# An antibody Fv against a clostridial MerR regulator

The target was a MerR family transcriptional regulator from Clostridium sp.

Target sequence: MYKIGEFSTLAKTTIKTLRYYEKEKLLIPAFVDDNGYRYYESIQLKELAKIISLRQIGLSIHEIKEVLEGKSLEDILMSRKEKVEEELTNCKYQLSKINYLLEGRDMLSLVIIV

Starting heavy chain (HC) and light chain (LC), each numbered sequentially: VH: EVQLVESGGGLVQPGGSLRLSCAASGFTLSNFYMHWVRQAPGKGLEWVGWIDPEFGNTDYADSVKGRFTISADTSKNTAYLQMNSLRAEDTAVYYCAREIRPPYYWGQGTLVTVSS VL: DIQMTQSPSSLSASVGDRVTITCRASQDIRKYLAWYQQKPGKAPKLLIYSANKLRSGVPSRFSGSGSGTDFTLTISSLQPEDFATYYCQQDYSTPLTFGQGTKVEIK

Folding the sequences together gives this model.
Amino acid sequence: MYKIGEFSTLAKTTIKTLRYYEKEKLLIPAFVDDNGYRYYESIQLKELAKIISLRQIGLSIHEIKEVLEGKSLEDILMSRKEKVEEELTNCKYQLSKINYLLEGRDMLSLVIIV
Amino acid sequence: EVQLVESGGGLVQPGGSLRLSCAASGFTLSNFYMHWVRQAPGKGLEWVGWIDPEFGNTDYADSVKGRFTISADTSKNTAYLQMNSLRAEDTAVYYCAREIRPPYYWGQGTLVTVSS
Amino acid sequence: DIQMTQSPSSLSASVGDRVTITCRASQDIRKYLAWYQQKPGKAPKLLIYSANKLRSGVPSRFSGSGSGTDFTLTISSLQPEDFATYYCQQDYSTPLTFGQGTKVEIK
């Protein structure tokens, strides 16, 4: 087993991140002693790598828990893709309005619309 | 021996403020999560919030969010609950508890009464 | 938020009886369920964690079972010191939530 400091170094993450994942039930130590020191098993390195990858894609803690519980990653990714596409559309609209104002068009007519 | 002793409870008017302390002994506060849980007279248990004393992460129940602040001073081995804008419905015994999946050790509680 | 519903709200039993209390979560909380005992004027006392693991020093007449959404606390042979209020609690996600309590009274 690895102490939390050793495990964080091997996994290229921080103790703070591991404490957060413990609290959120994403990755809990294999053992916690009476003094509160955390110990992890080597197999948990693979589990943590999966969690980190899913976090980097932008999945929420809840979504990651669902994936780890066996829900279809494809379904979750499709739902997330739809949300990201909606956000992108909104950002493109906002950028279009900004560009219109920067081109010296009638800014007062745009204020009425917002 | 693990012990948690809450203090700072008392009578306070609506809109007032009060700071509770949870003095820990027998363990290093920064190695554990600390919770505040309250119980209105004759009622069940309601989670208030938690802190990681090492890194300062906190979270709160919606009923107290924005009004209550949990903090810790690891040099004094003590956690705190700052309660602002108190309401009659905040009247309860307030417990602090040390977590090892779930809250495992509890203090004796301190009574907060919010009344005109 | 995860709602925890206990049944029954109260029960009357005699010393030596087998007592069963149930707790239902509004969503899958896996094994992240605890049982507490509380006597009047005292803080709650942890009995069971991780659905079925007995806290050190708790008598073996207490047992827990279940996973997912349905959980049970059993007292195999009720003793005089077991008359108290019992709470289930999920620690799967914040906010941590408790059942409304079950009062166990002497018949």

Nothing here was measured: every structure and every effect on binding is a computed prediction.

## The loops facing the target's lysines and arginines

The first round paired HC N57→M with LC Y92→D and ranked higher than the start. The asparagine had only grazed target K16, whereas the longer methionine lay against K16 and Y20. LC position 92 gave up a hydrogen bond to target E69 and gained a salt bridge to K65, keeping its backbone bond there. Either replacement could have helped, and both entered the current lead.

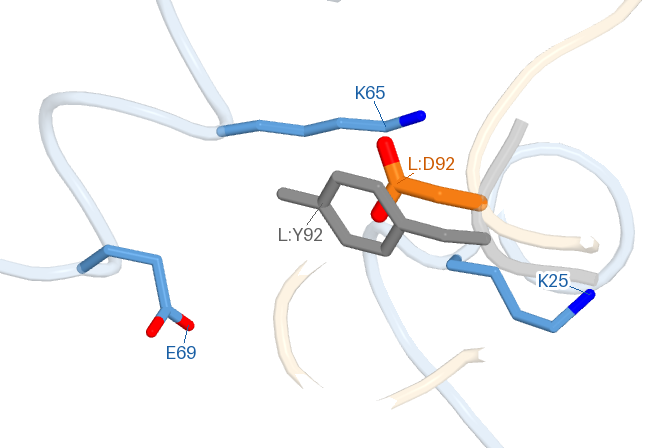
LC Y92→D near target K25, K65 and E69, with the old side chain gray, the new one orange and target residues blue. Each close-up shows one of several predicted models, with close polar atoms joined by dashes; some don't hold up in repeat predictions, and the text doesn't count them.

HC N31→G with HC E54→Q came out behind in the prediction. The glutamine gained a hydrogen bond to target R19, but glycine, lacking a side chain, lost the one to the target's N35 backbone. That loss may have outweighed the gain, and neither replacement was kept.

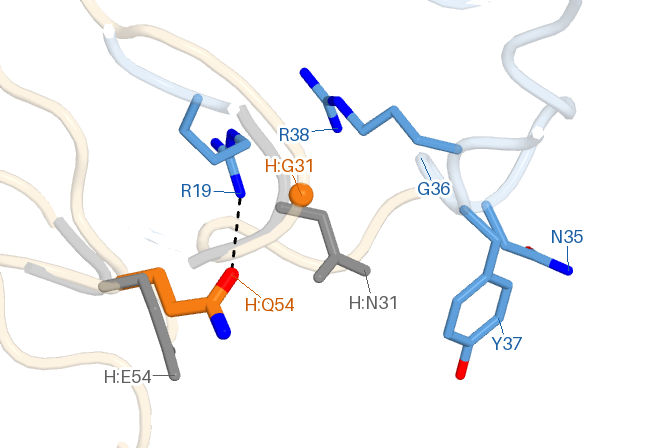
HC N31→G and HC E54→Q beside target R19, N35 and R38.

LC D28→S plus LC L96→Y was predicted to strengthen binding. Serine hydrogen-bonded to target E69, an unsuitable partner for the like-charged aspartate. Tyrosine rested against target K23 and hydrogen-bonded to it, where leucine had hardly reached. Both joined the current lead.

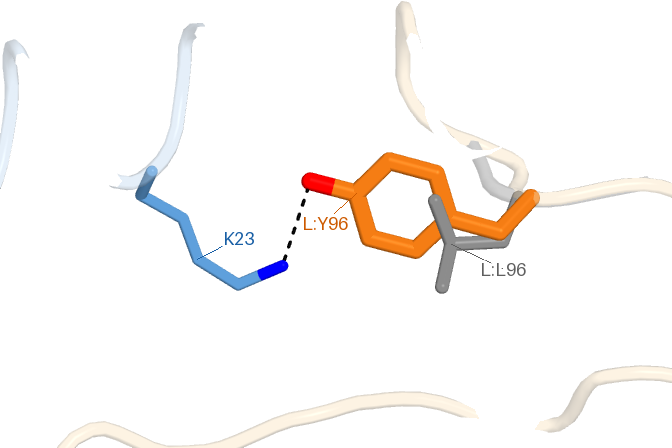
LC L96→Y next to target K23.

The next round, HC E99→D, HC P102→A and LC T94→S, ranked higher. The shorter acid kept the salt bridge to target K23, while the other two positions had no lasting target contact before or after. Nearby, HC I100 settled against target G36 and R38, and HC Y33 gained a hydrogen bond to R38, suggesting a better-seated third HC loop. All three replacements were carried forward.

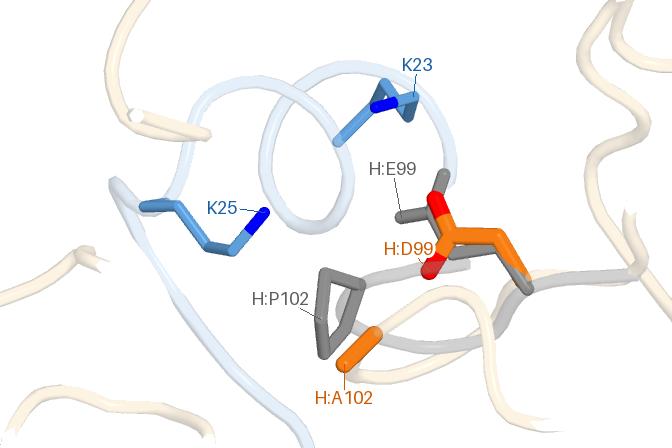
HC E99→D and HC P102→A with target K23 and K25.

## The first loop of each chain

HC S30→N with HC F32→L was expected to reduce affinity sharply. Phenylalanine had covered target N35 and G36. Leucine left that patch and took over the backbone hydrogen bond to target R19 from HC position 30, while HC N31 lost its bond to N35. The flat ring may have held this loop in register. The current lead stayed as it was.

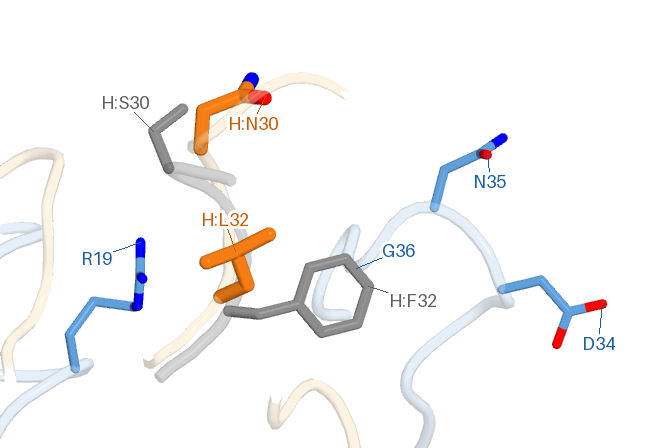
HC S30→N and HC F32→L near target R19, N35 and G36.

Combining LC R30→V and LC Y32→T gave a design that ranked lower. Arginine had hydrogen-bonded to the target backbone at E24 and K25, which valine's side chain cannot do. Threonine still touched target K25 but, unlike tyrosine, missed I28. Both shorter residues were dropped.

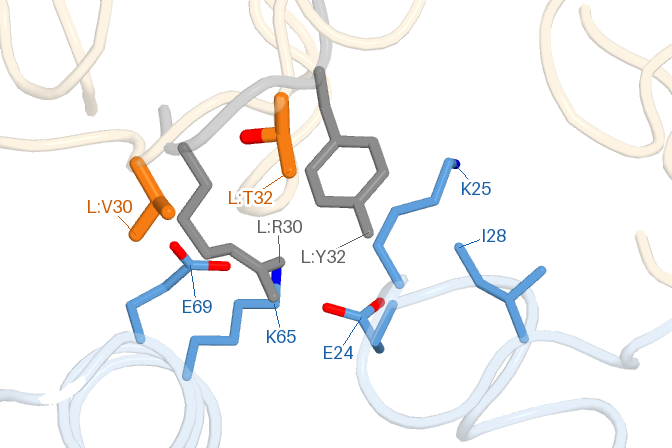
LC R30→V and LC Y32→T facing target E24, K25, I28 and E69.

HC Y33→D and LC S93→Y together fell far behind in the prediction. Aspartate formed salt bridges with target R19 and K23, and the new LC tyrosine reached target H62. However, the HC ring's packing and its hydrogen bonds to target E22, R38 and the R19 backbone disappeared, as did the HC D99 salt bridge. New charge pairs were apparently poor compensation.

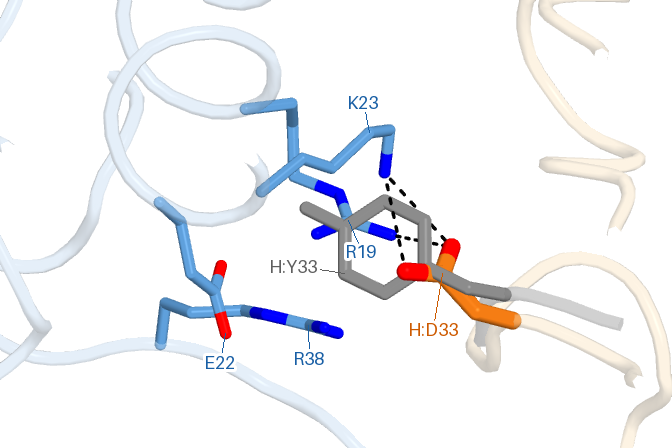
HC Y33→D among target R19, E22, K23 and R38.

A round of HC Y33→E, HC E54→W and LC Y32→E ranked far lower. It removed the rings lying on target E22 and K23 and on K25 and I28, and added bulk near R19. The complex could not be modelled reliably, so the new contacts were unknown.

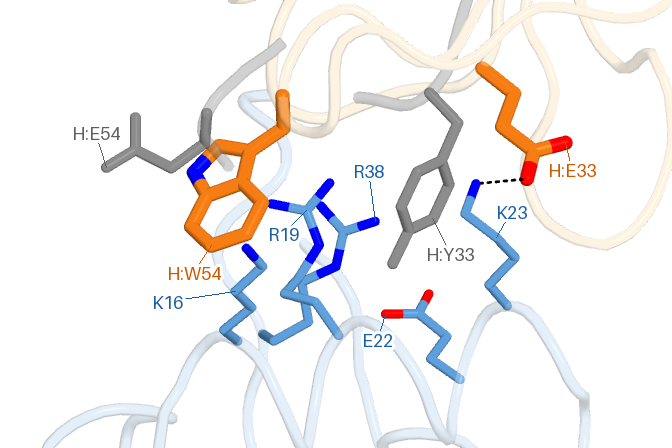
HC Y33→E and HC E54→W near target K16, R19, E22 and K23.

## Around target R19, K23 and K25

HC W50→E, HC R101→Y and LC Y32→L were predicted to weaken binding greatly. Glutamate formed a salt bridge with target K23, where tryptophan had simply packed, but HC D99 lost its own bridge to that lysine. Tyrosine reached target V32 without arginine's hydrogen bond to the P29 backbone, and leucine missed I28. The added acid seemed to displace an existing partner.

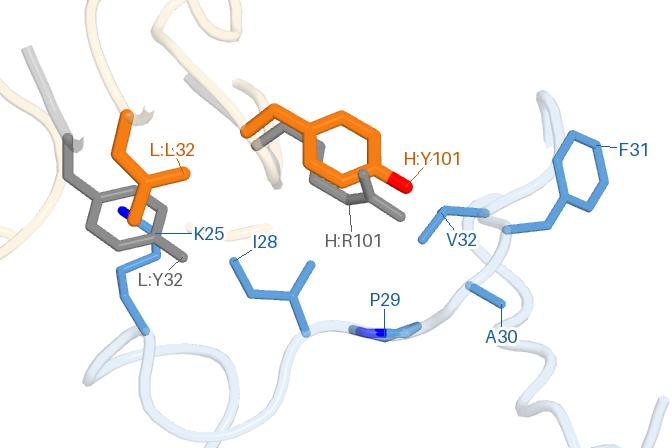
HC R101→Y and LC Y32→L with target K25, I28, P29 and V32.

HC D52→N alongside LC Y32→F ranked much lower. Phenylalanine preserved the packing on target K25 and I28, whereas neutral asparagine lost the salt bridge to target R19. HC E54 picked up that arginine, but HC F55 lost touch with it, and HC M57 left target Y20. This points toward the missing charge, although neither replacement was tested alone.

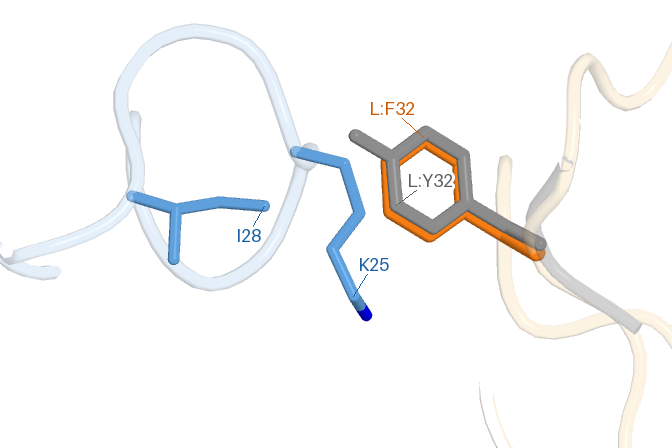
LC Y32→F beside target K25 and I28.

With HC Y33→M, HC R101→Q and LC D91→G, the design came out far behind in the prediction. The original residues had hydrogen-bonded to target sites including E22, P29 and K25, respectively. No dependable binding arrangement emerged, leaving the cause unresolved.

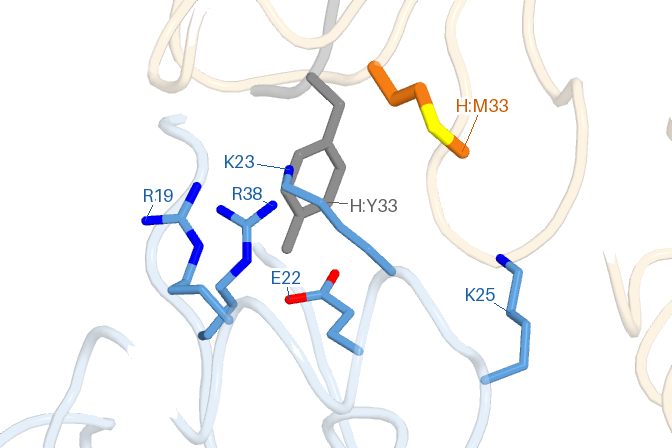
HC Y33→M near target R19, E22, K23 and R38.

HC R98→L, LC D92→R and LC Y96→F were expected to reduce affinity substantially. HC R98 had made no stable target contact, but the LC replacements reversed the charge facing target K65 and removed the hydroxyl available to K23. Repulsion and a lost hydrogen bond are plausible causes, though the modelled complex was too uncertain to show either.

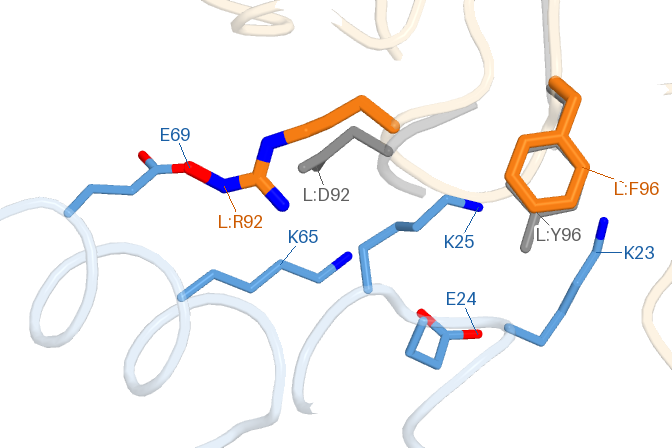
LC D92→R and LC Y96→F with target K23, K65 and E69.

The combination of HC Y33→F, HC D52→G and LC S93→D ranked far lower. It deleted a hydroxyl from the network around target E22 and R38, removed the acid paired with R19, and replaced a serine bonded to K65. Without a trustworthy placement of the antibody, the effects could not be separated.

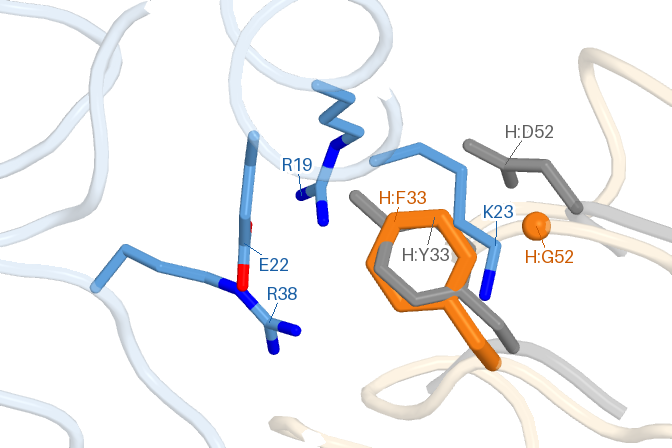
HC Y33→F and HC D52→G beside target R19, E22, K23 and R38.

## The target's strands and neighboring helices

HC S30→W, HC N31→M and LC D91→Q were predicted to weaken binding markedly. Their backbone hydrogen bonds to target R19, R38 and K25 all survived. Methionine touched target Y37 but lost asparagine's bond to N35, and HC I100 withdrew from target G36 and R38. Larger side chains may have crowded this corner.

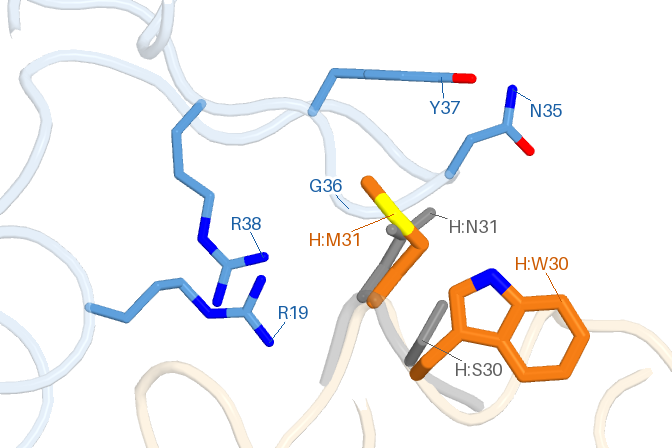
HC S30→W and HC N31→M near target R19, N35, G36, Y37 and R38.

HC M57→D, HC I100→G and LC S28→D landed far behind in the prediction. This round removed hydrophobic side chains from target K16 and Y20 and from V32, G36 and R38, and put an acid back near E69. Any of these could have mattered, but the predicted geometry was unreliable.

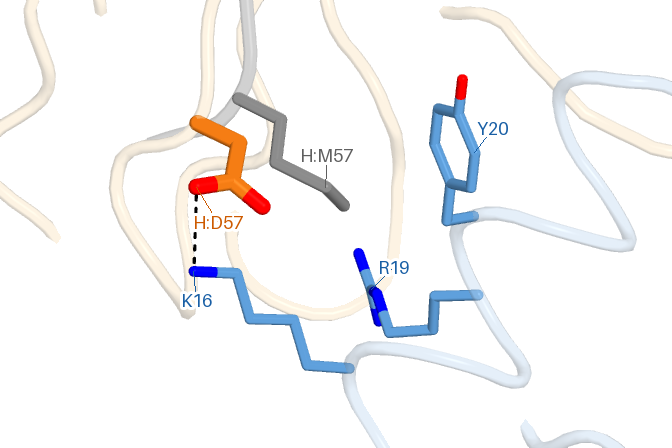
HC M57→D with target K16, R19 and Y20.

Pairing HC I100→H with LC R30→E ranked lower. Histidine retained only target V32 from isoleucine's patch. Glutamate lost arginine's hydrogen bonds to the target backbone and sat near the like-charged E69, which probably repelled it. The neighboring hydrogen bonds from LC S28 and LC S93 also disappeared.

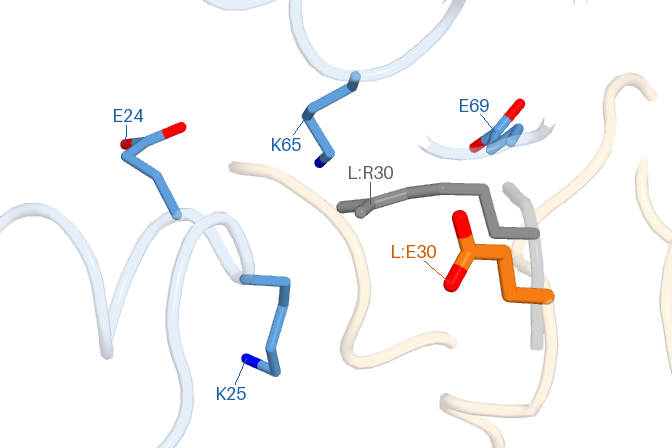
LC R30→E facing target E24, K25, K65 and E69.

HC Y33→A with HC D99→G was expected to reduce affinity greatly. The ring and the acid had both held target K23, and such small residues could presumably fill neither role. The variant's position on the target remained uncertain.

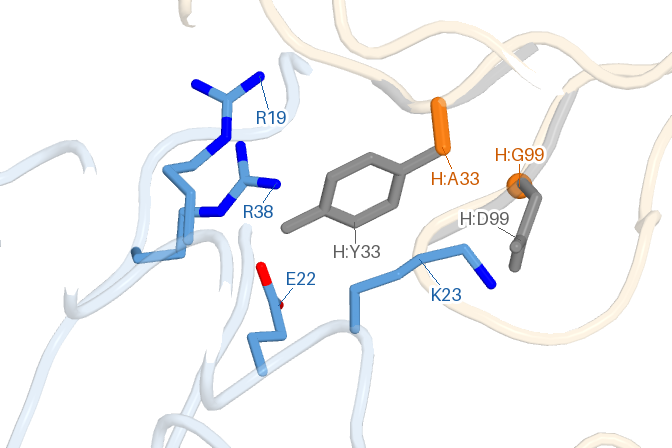
HC Y33→A and HC D99→G, overlaid on the earlier design's pose, with target R19, E22, K23 and R38.

## The whole interface

The best design was the current lead from the fourth round, which ranked far higher than the start and had a confidently predicted interface. It carried HC N57→M, E99→D and P102→A, plus LC D28→S, Y92→D, T94→S and L96→Y.

Final sequences: VH: EVQLVESGGGLVQPGGSLRLSCAASGFTLSNFYMHWVRQAPGKGLEWVGWIDPEFGMTDYADSVKGRFTISADTSKNTAYLQMNSLRAEDTAVYYCARDIRAPYYWGQGTLVTVSS VL: DIQMTQSPSSLSASVGDRVTITCRASQSIRKYLAWYQQKPGKAPKLLIYSANKLRSGVPSRFSGSGSGTDFTLTISSLQPEDFATYYCQQDDSSPYTFGQGTKVEIK

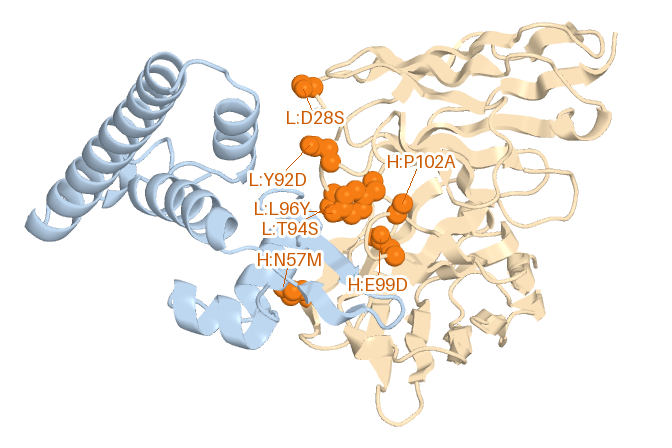
The final complex, with the target pale blue, the binder pale orange and side chains that differ from the start as orange spheres.

The predictions favored precisely placed acids opposite the target's basic residues: HC D52 at R19, HC D99 at K23 and LC D92 at K65. Near target E69, they preferred a small polar residue at LC 28 and an arginine at LC 30, which reached the target backbone.

They also favored aromatic rings at HC 32, HC 33, LC 32 and LC 96, hydrophobic side chains at HC 57 and HC 100, and a hydrogen-bonding asparagine at HC 31. HC Y33 appeared central, since every variant lacking it ranked far lower, though always alongside other replacements.

Because replacements came in groups, these preferences are inferences. The predictions argued against trading interface rings for extra acids, placing negative charge near target E69, and adding bulk at HC 30 and HC 31.